Side-chain swaps in a minibinder against a Rieske domain-containing protein

An arginine on a loop stood out in the binding site of this target, a Rieske domain-containing protein. Arginine offers a partner both a charged, hydrogen-bonding tip and a long stem that rings can lie against.

The target sequence was: MITESTWTNIGPVSNYPLNLGSCVKVGGKQIAIFNLPTEQKWYAVQNFNPQNQRMVLSRGLTGDADGVPIVICPLHKYRYSLETGECFTESTYSLETFPIKVDGDSLVIEA

The starting minibinder, 91 residues long, was: QSDFEIAEEYLKNGDKEKLKKLAKEVAKKLFGFDDKVEFKNITPEQVLFNLLMSVYEEGGYEKKIKKAIELIKKSNFSEEDKKEFIKFLLQ

All structures and binding outcomes here were computed predictions, and none was measured.

That arginine, target R59, lay against binder F49, F88 and Q91 and formed a hydrogen bond with binder Y61. The target also presented nonpolar side chains at L20, L61, I72, P74 and L75, while its strand residues T62 and D64 paired with the backbone of a binder loop. Each step below altered the running best, initially this starting design, and was compared with it.

The first step was L30Y, in binder helix 2. Taken on its own, it appeared binding-neutral in the prediction. The leucine had only grazed target K77, and the larger tyrosine did no more, so its ring apparently found no extra surface to cover. The swap was not kept.

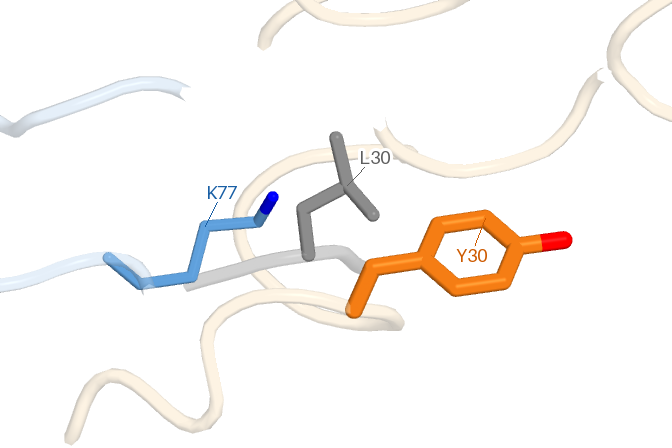
Binder swap L30Y beside target K77, with the old side chain in gray, the new one in orange and the target residue in blue. The close-ups each come from a single predicted structure, whose polar contacts are dashed; only those that persist from model to model count as bonds in the text.

Y61E, in helix 4, was predicted to weaken binding. The tyrosine had rested against target R54 and hydrogen-bonded to R59. A glutamate might seem a natural partner for arginines, but this variant could not be placed on the target with confidence. One inference is that a short, charged side chain was a poor substitute for the ring's reach and surface. The starting design stayed.

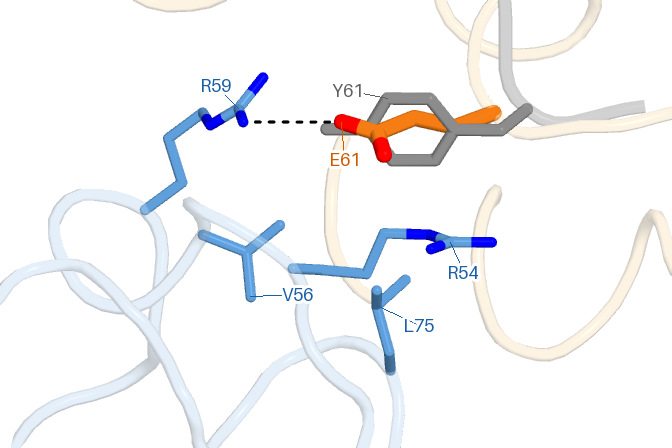
Binder swap Y61E with target R54, V56, R59 and L75.

Once F39W+K40R was introduced into the loop after helix 2, the modelled interaction weakened. Binder F39 had nestled against target L61 and I72, while K40 bonded through its backbone to target T62 and touched D64. No reliable arrangement emerged for the variant. Both swaps preserved chemical class but added bulk, which may have crowded the loop, though neither could be blamed alone. Both were dropped.

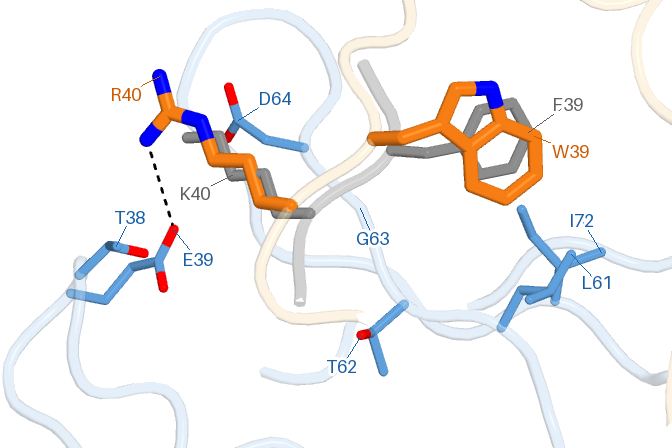
Binder swaps F39W+K40R with target residues including L61, T62, D64 and I72.

K36E, in the same loop, seemed to leave predicted affinity about where it was. The lysine had lain against target D66. The glutamate put a negative charge near that aspartate, and binder I42 lost contact with target L61. The repulsion apparently cost little, perhaps because water screened it. The running best did not change.

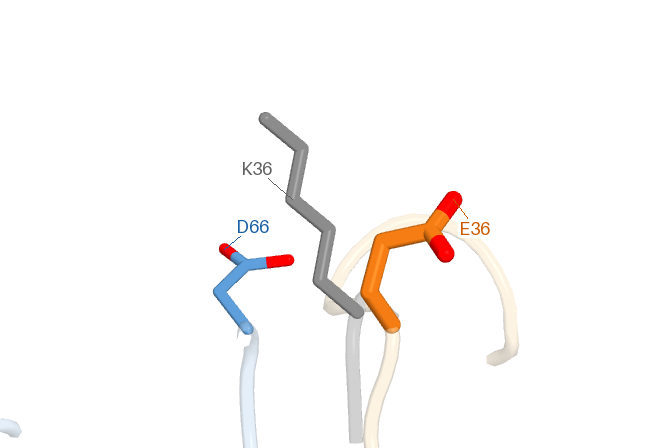
Binder swap K36E beside target D66.

By itself, K36N appeared neutral for computed binding. The asparagine touched target D66 and added both side-chain and backbone hydrogen bonds to it, while binder I42 again left target L61. New hydrogen bonds replace bonds to water, so they need not bring a net gain. With positive, negative and neutral residues faring alike, this position looked permissive, and K36 stayed.

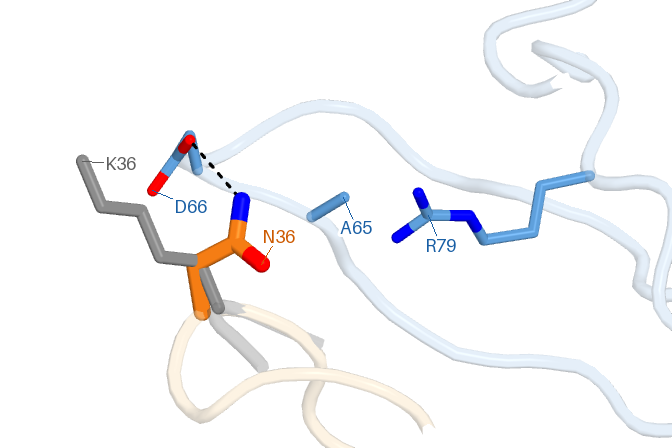
Binder swap K36N with target A65, D66 and R79.

F39Q+F88D, spanning the loop and helix 5, was predicted to weaken binding greatly. Binder F39 had covered target L61 and I72, and binder F88 had covered target L20 and R59. With both rings replaced by polar groups, the complex had no dependable predicted structure. Lost nonpolar packing was the likely cause, although the step could not apportion it between the swaps. Neither was kept.

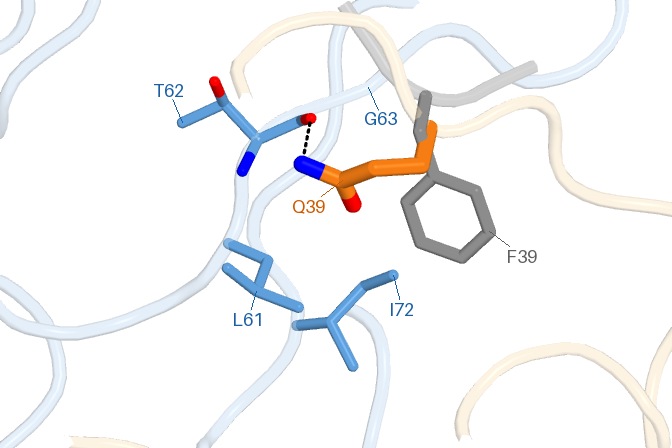
Binder swap F39Q with target L61, T62, G63 and I72.

With Y56Q in helix 3, the modelled interaction persisted at about the same strength. Neither residue held a steady contact with the target. Elsewhere, binder D34 gained a salt bridge to target R79, while binder F39 and I42 came away from target L61. These and other shifts may have offset one another. The tyrosine stayed.

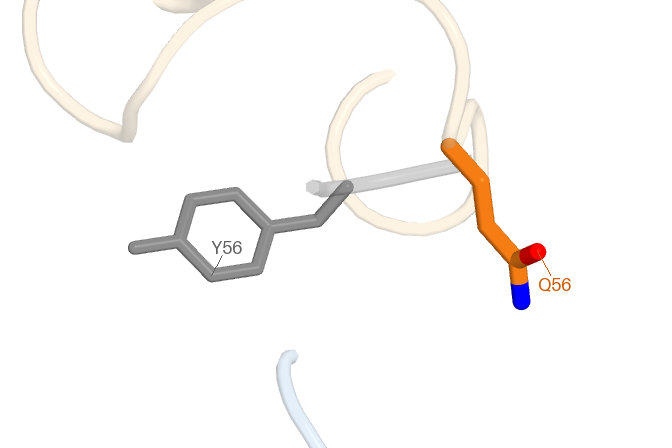
Binder swap Y56Q, with the old binder laid onto the new pose and no target residue near enough to draw.

F88Y, in helix 5, seemed to leave predicted affinity lower. The phenylalanine had sat against target L20 and R59, and adding just a hydroxyl left the binder without a trustworthy placement. A plausible reading, consistent with the earlier step containing F88D, is that this spot accommodated polar groups poorly. The starting design remained the running best.

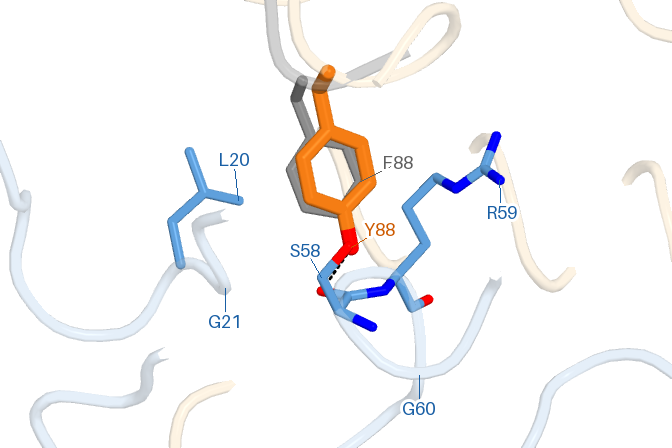
Binder swap F88Y with target L20, G21, S58, R59 and G60.

Taken together, L30N+E45Q, in helices 2 and 3, appeared to favor binding in the prediction. Binder N30 lost the leucine's faint touch on target K77, and Q45 lay against target L20 as the glutamate had. Elsewhere, binder F33 met target K77 and binder N41 met target T38, while binder F31 left target L61. Removing a charge beside a leucine may have helped, but neither swap was tested alone and the contacts gave no clear explanation. This design became the running best.

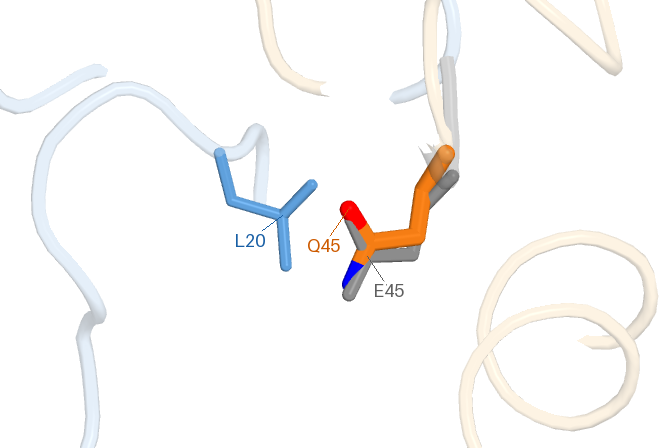
Binder swap E45Q beside target L20.

N50A, in helix 3, was predicted to strengthen binding. The asparagine had pressed against target L61 and P74, whereas alanine touched only P74. Binder F31 now settled onto target L61 and I72, and the backbone of binder N30 bonded to target K77, although binder K40 lost its backbone bonds to target T62. Taking a polar amide out of a nonpolar patch probably let its neighbours fit more closely. The swap was carried forward.

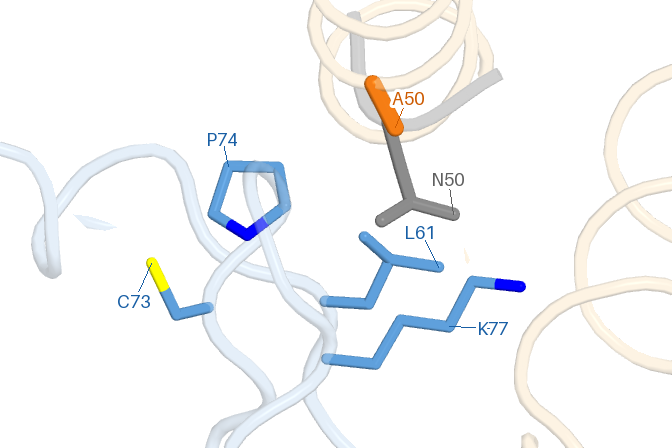
Binder swap N50A with target L61, C73, P74 and K77.

Once F31I+E79K was made, in helices 2 and 5, the modelled interaction weakened. Binder F31 had spanned target L61, I72 and K77, but isoleucine reached only K77. Binder position 79 had no stable target contact before or after. The lost ring was therefore the likelier cause, though the charge reversal could not be excluded. The bonds from binder K40 to target T62 returned without making up the loss, and the pair was dropped.

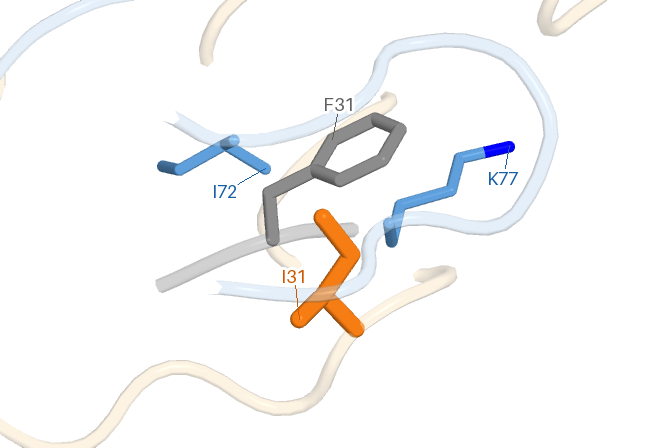
Binder swap F31I with target I72 and K77, the old binder laid onto the new pose.

N30W+A50L, in helices 2 and 3, seemed to leave predicted affinity far lower. The tryptophan lost the backbone bond to target K77 and found nothing in its place. The leucine leaned on target L61 instead of P74, and binder F31 and I42 both lost hold of L61. Bulk at position 50 may have displaced them, but the tryptophan could also have contributed. The running best kept N30 and A50.

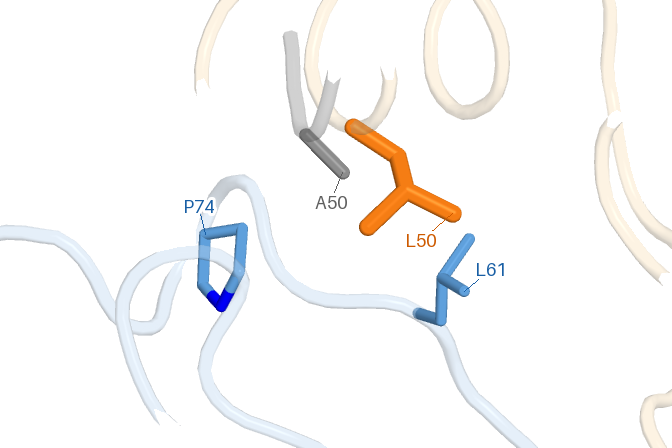
Binder swap A50L with target L61 and P74.

On its own, L52I, in helix 3, appeared to favor computed binding. Neither leucine nor isoleucine made lasting contact with the target, so the effect was presumably indirect. One helical turn away, binder Y56 now hydrogen-bonded to target R54 and lay against R54 and L75, while binder Y61 gave up its contacts with target R54 and R59. Isoleucine branches closer to the backbone and may have adjusted how the helix sat within the binder. This became the running best.

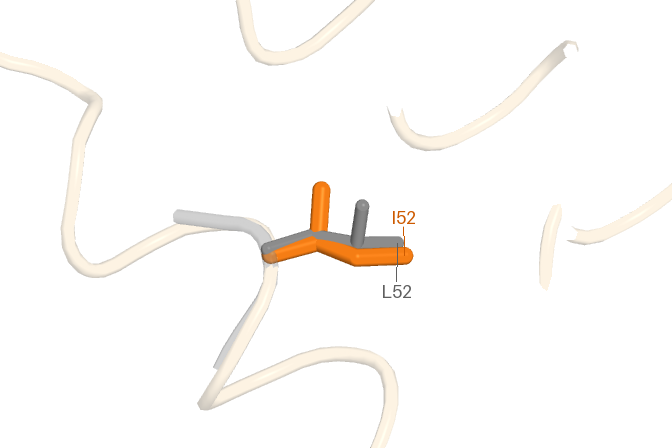
Binder swap L52I, with no target residue near enough to draw.

Y56L was predicted to weaken binding sharply. Leucine kept neither the hydrogen bond to target R54 nor the packing against R54 and L75. Binder F31 also left target I72, and binder Q46 lost its bond to the backbone of target N19. Replacing this tyrosine had made little difference in Y56Q, when it was not engaging the target, so its value apparently depended on the surrounding design. Y56 was retained.

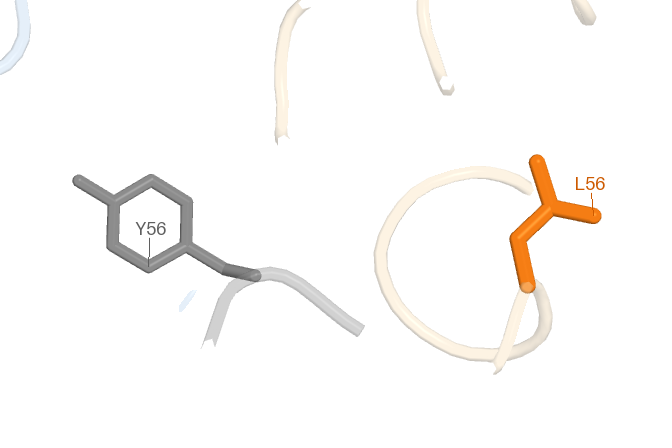
Binder swap Y56L, with the old binder laid onto the new pose and no target residue close enough to show.

After N13K was introduced into helix 1, the modelled interaction held at about the same strength. Neither side chain engaged the target steadily, which probably explains the indifference. Binder N41 regained a hydrogen bond to target T38 without evident benefit, and the swap was not kept.

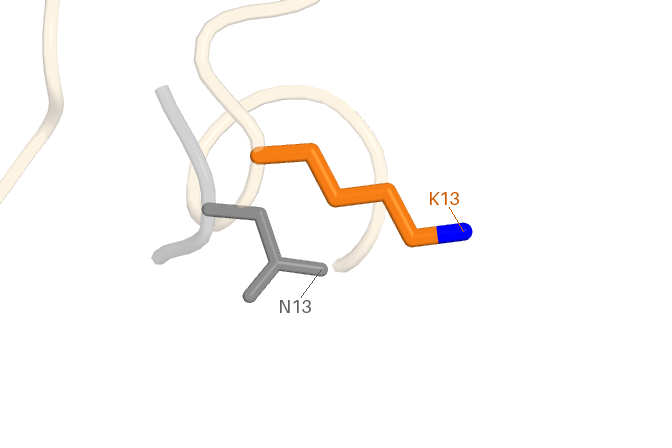
Binder swap N13K, with no target residue within drawing distance.

A50S seemed to leave predicted affinity roughly where it was. In this running best the alanine only brushed target L61 and P74, and serine did the same. A small hydroxyl was thus tolerated, suggesting that size mattered more than polarity here, in keeping with the asparagine and leucine variants. Alanine stayed.

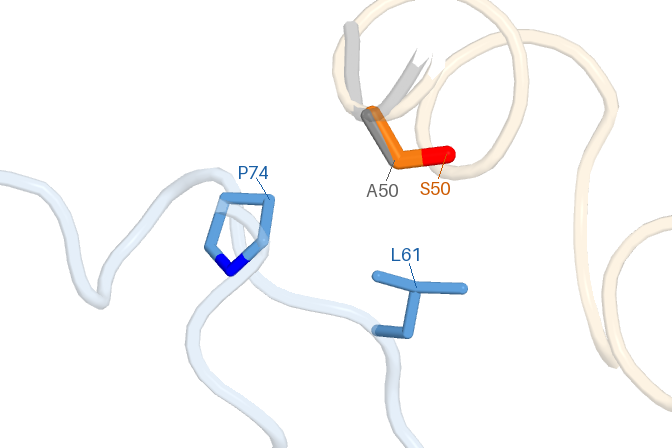
Binder swap A50S with target L61 and P74.

The best design overall carried L30N+E45Q+N50A+L52I. It was predicted to bind far better than the start, and its interface was modelled with confidence.

Its sequence was: QSDFEIAEEYLKNGDKEKLKKLAKEVAKKNFGFDDKVEFKNITPQQVLFALIMSVYEEGGYEKKIKKAIELIKKSNFSEEDKKEFIKFLLQ

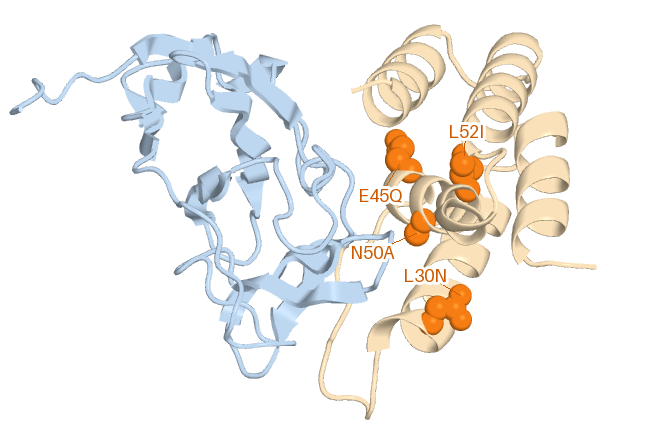
The whole final complex, with the target in pale blue, the binder in pale orange and the side chains changed by L30N+E45Q+N50A+L52I as orange spheres.

For this target, the predictions favored aromatic side chains laid over nonpolar patches and arginines. Binder F31 covered target L61, I72 and K77, binder F39 met target I72, and binder F88 lay on target L20 and R59. Single swaps supported phenylalanine at 88 and, once I52 was present, tyrosine at 56 against target R54 and L75. The evidence for F31 and F39 came only from paired swaps. Binder F49 and M53 added nonpolar packing, and binder Q46 and Q91 hydrogen-bonded to the target's backbone, though none of these was varied.

Around those contacts, the predictions favored a small residue at binder position 50, isoleucine at 52, and N30 with Q45 as a pair, while positions 13 and 36 tolerated what was tried. They disfavored polar groups at 88, glutamate at 61, the loss of engaged rings and, less certainly, extra bulk at 50 or in the loop at 39 and 40. Added hydrogen bonds in that loop did not by themselves improve predicted binding, which appeared to depend more on how well the rings were seated.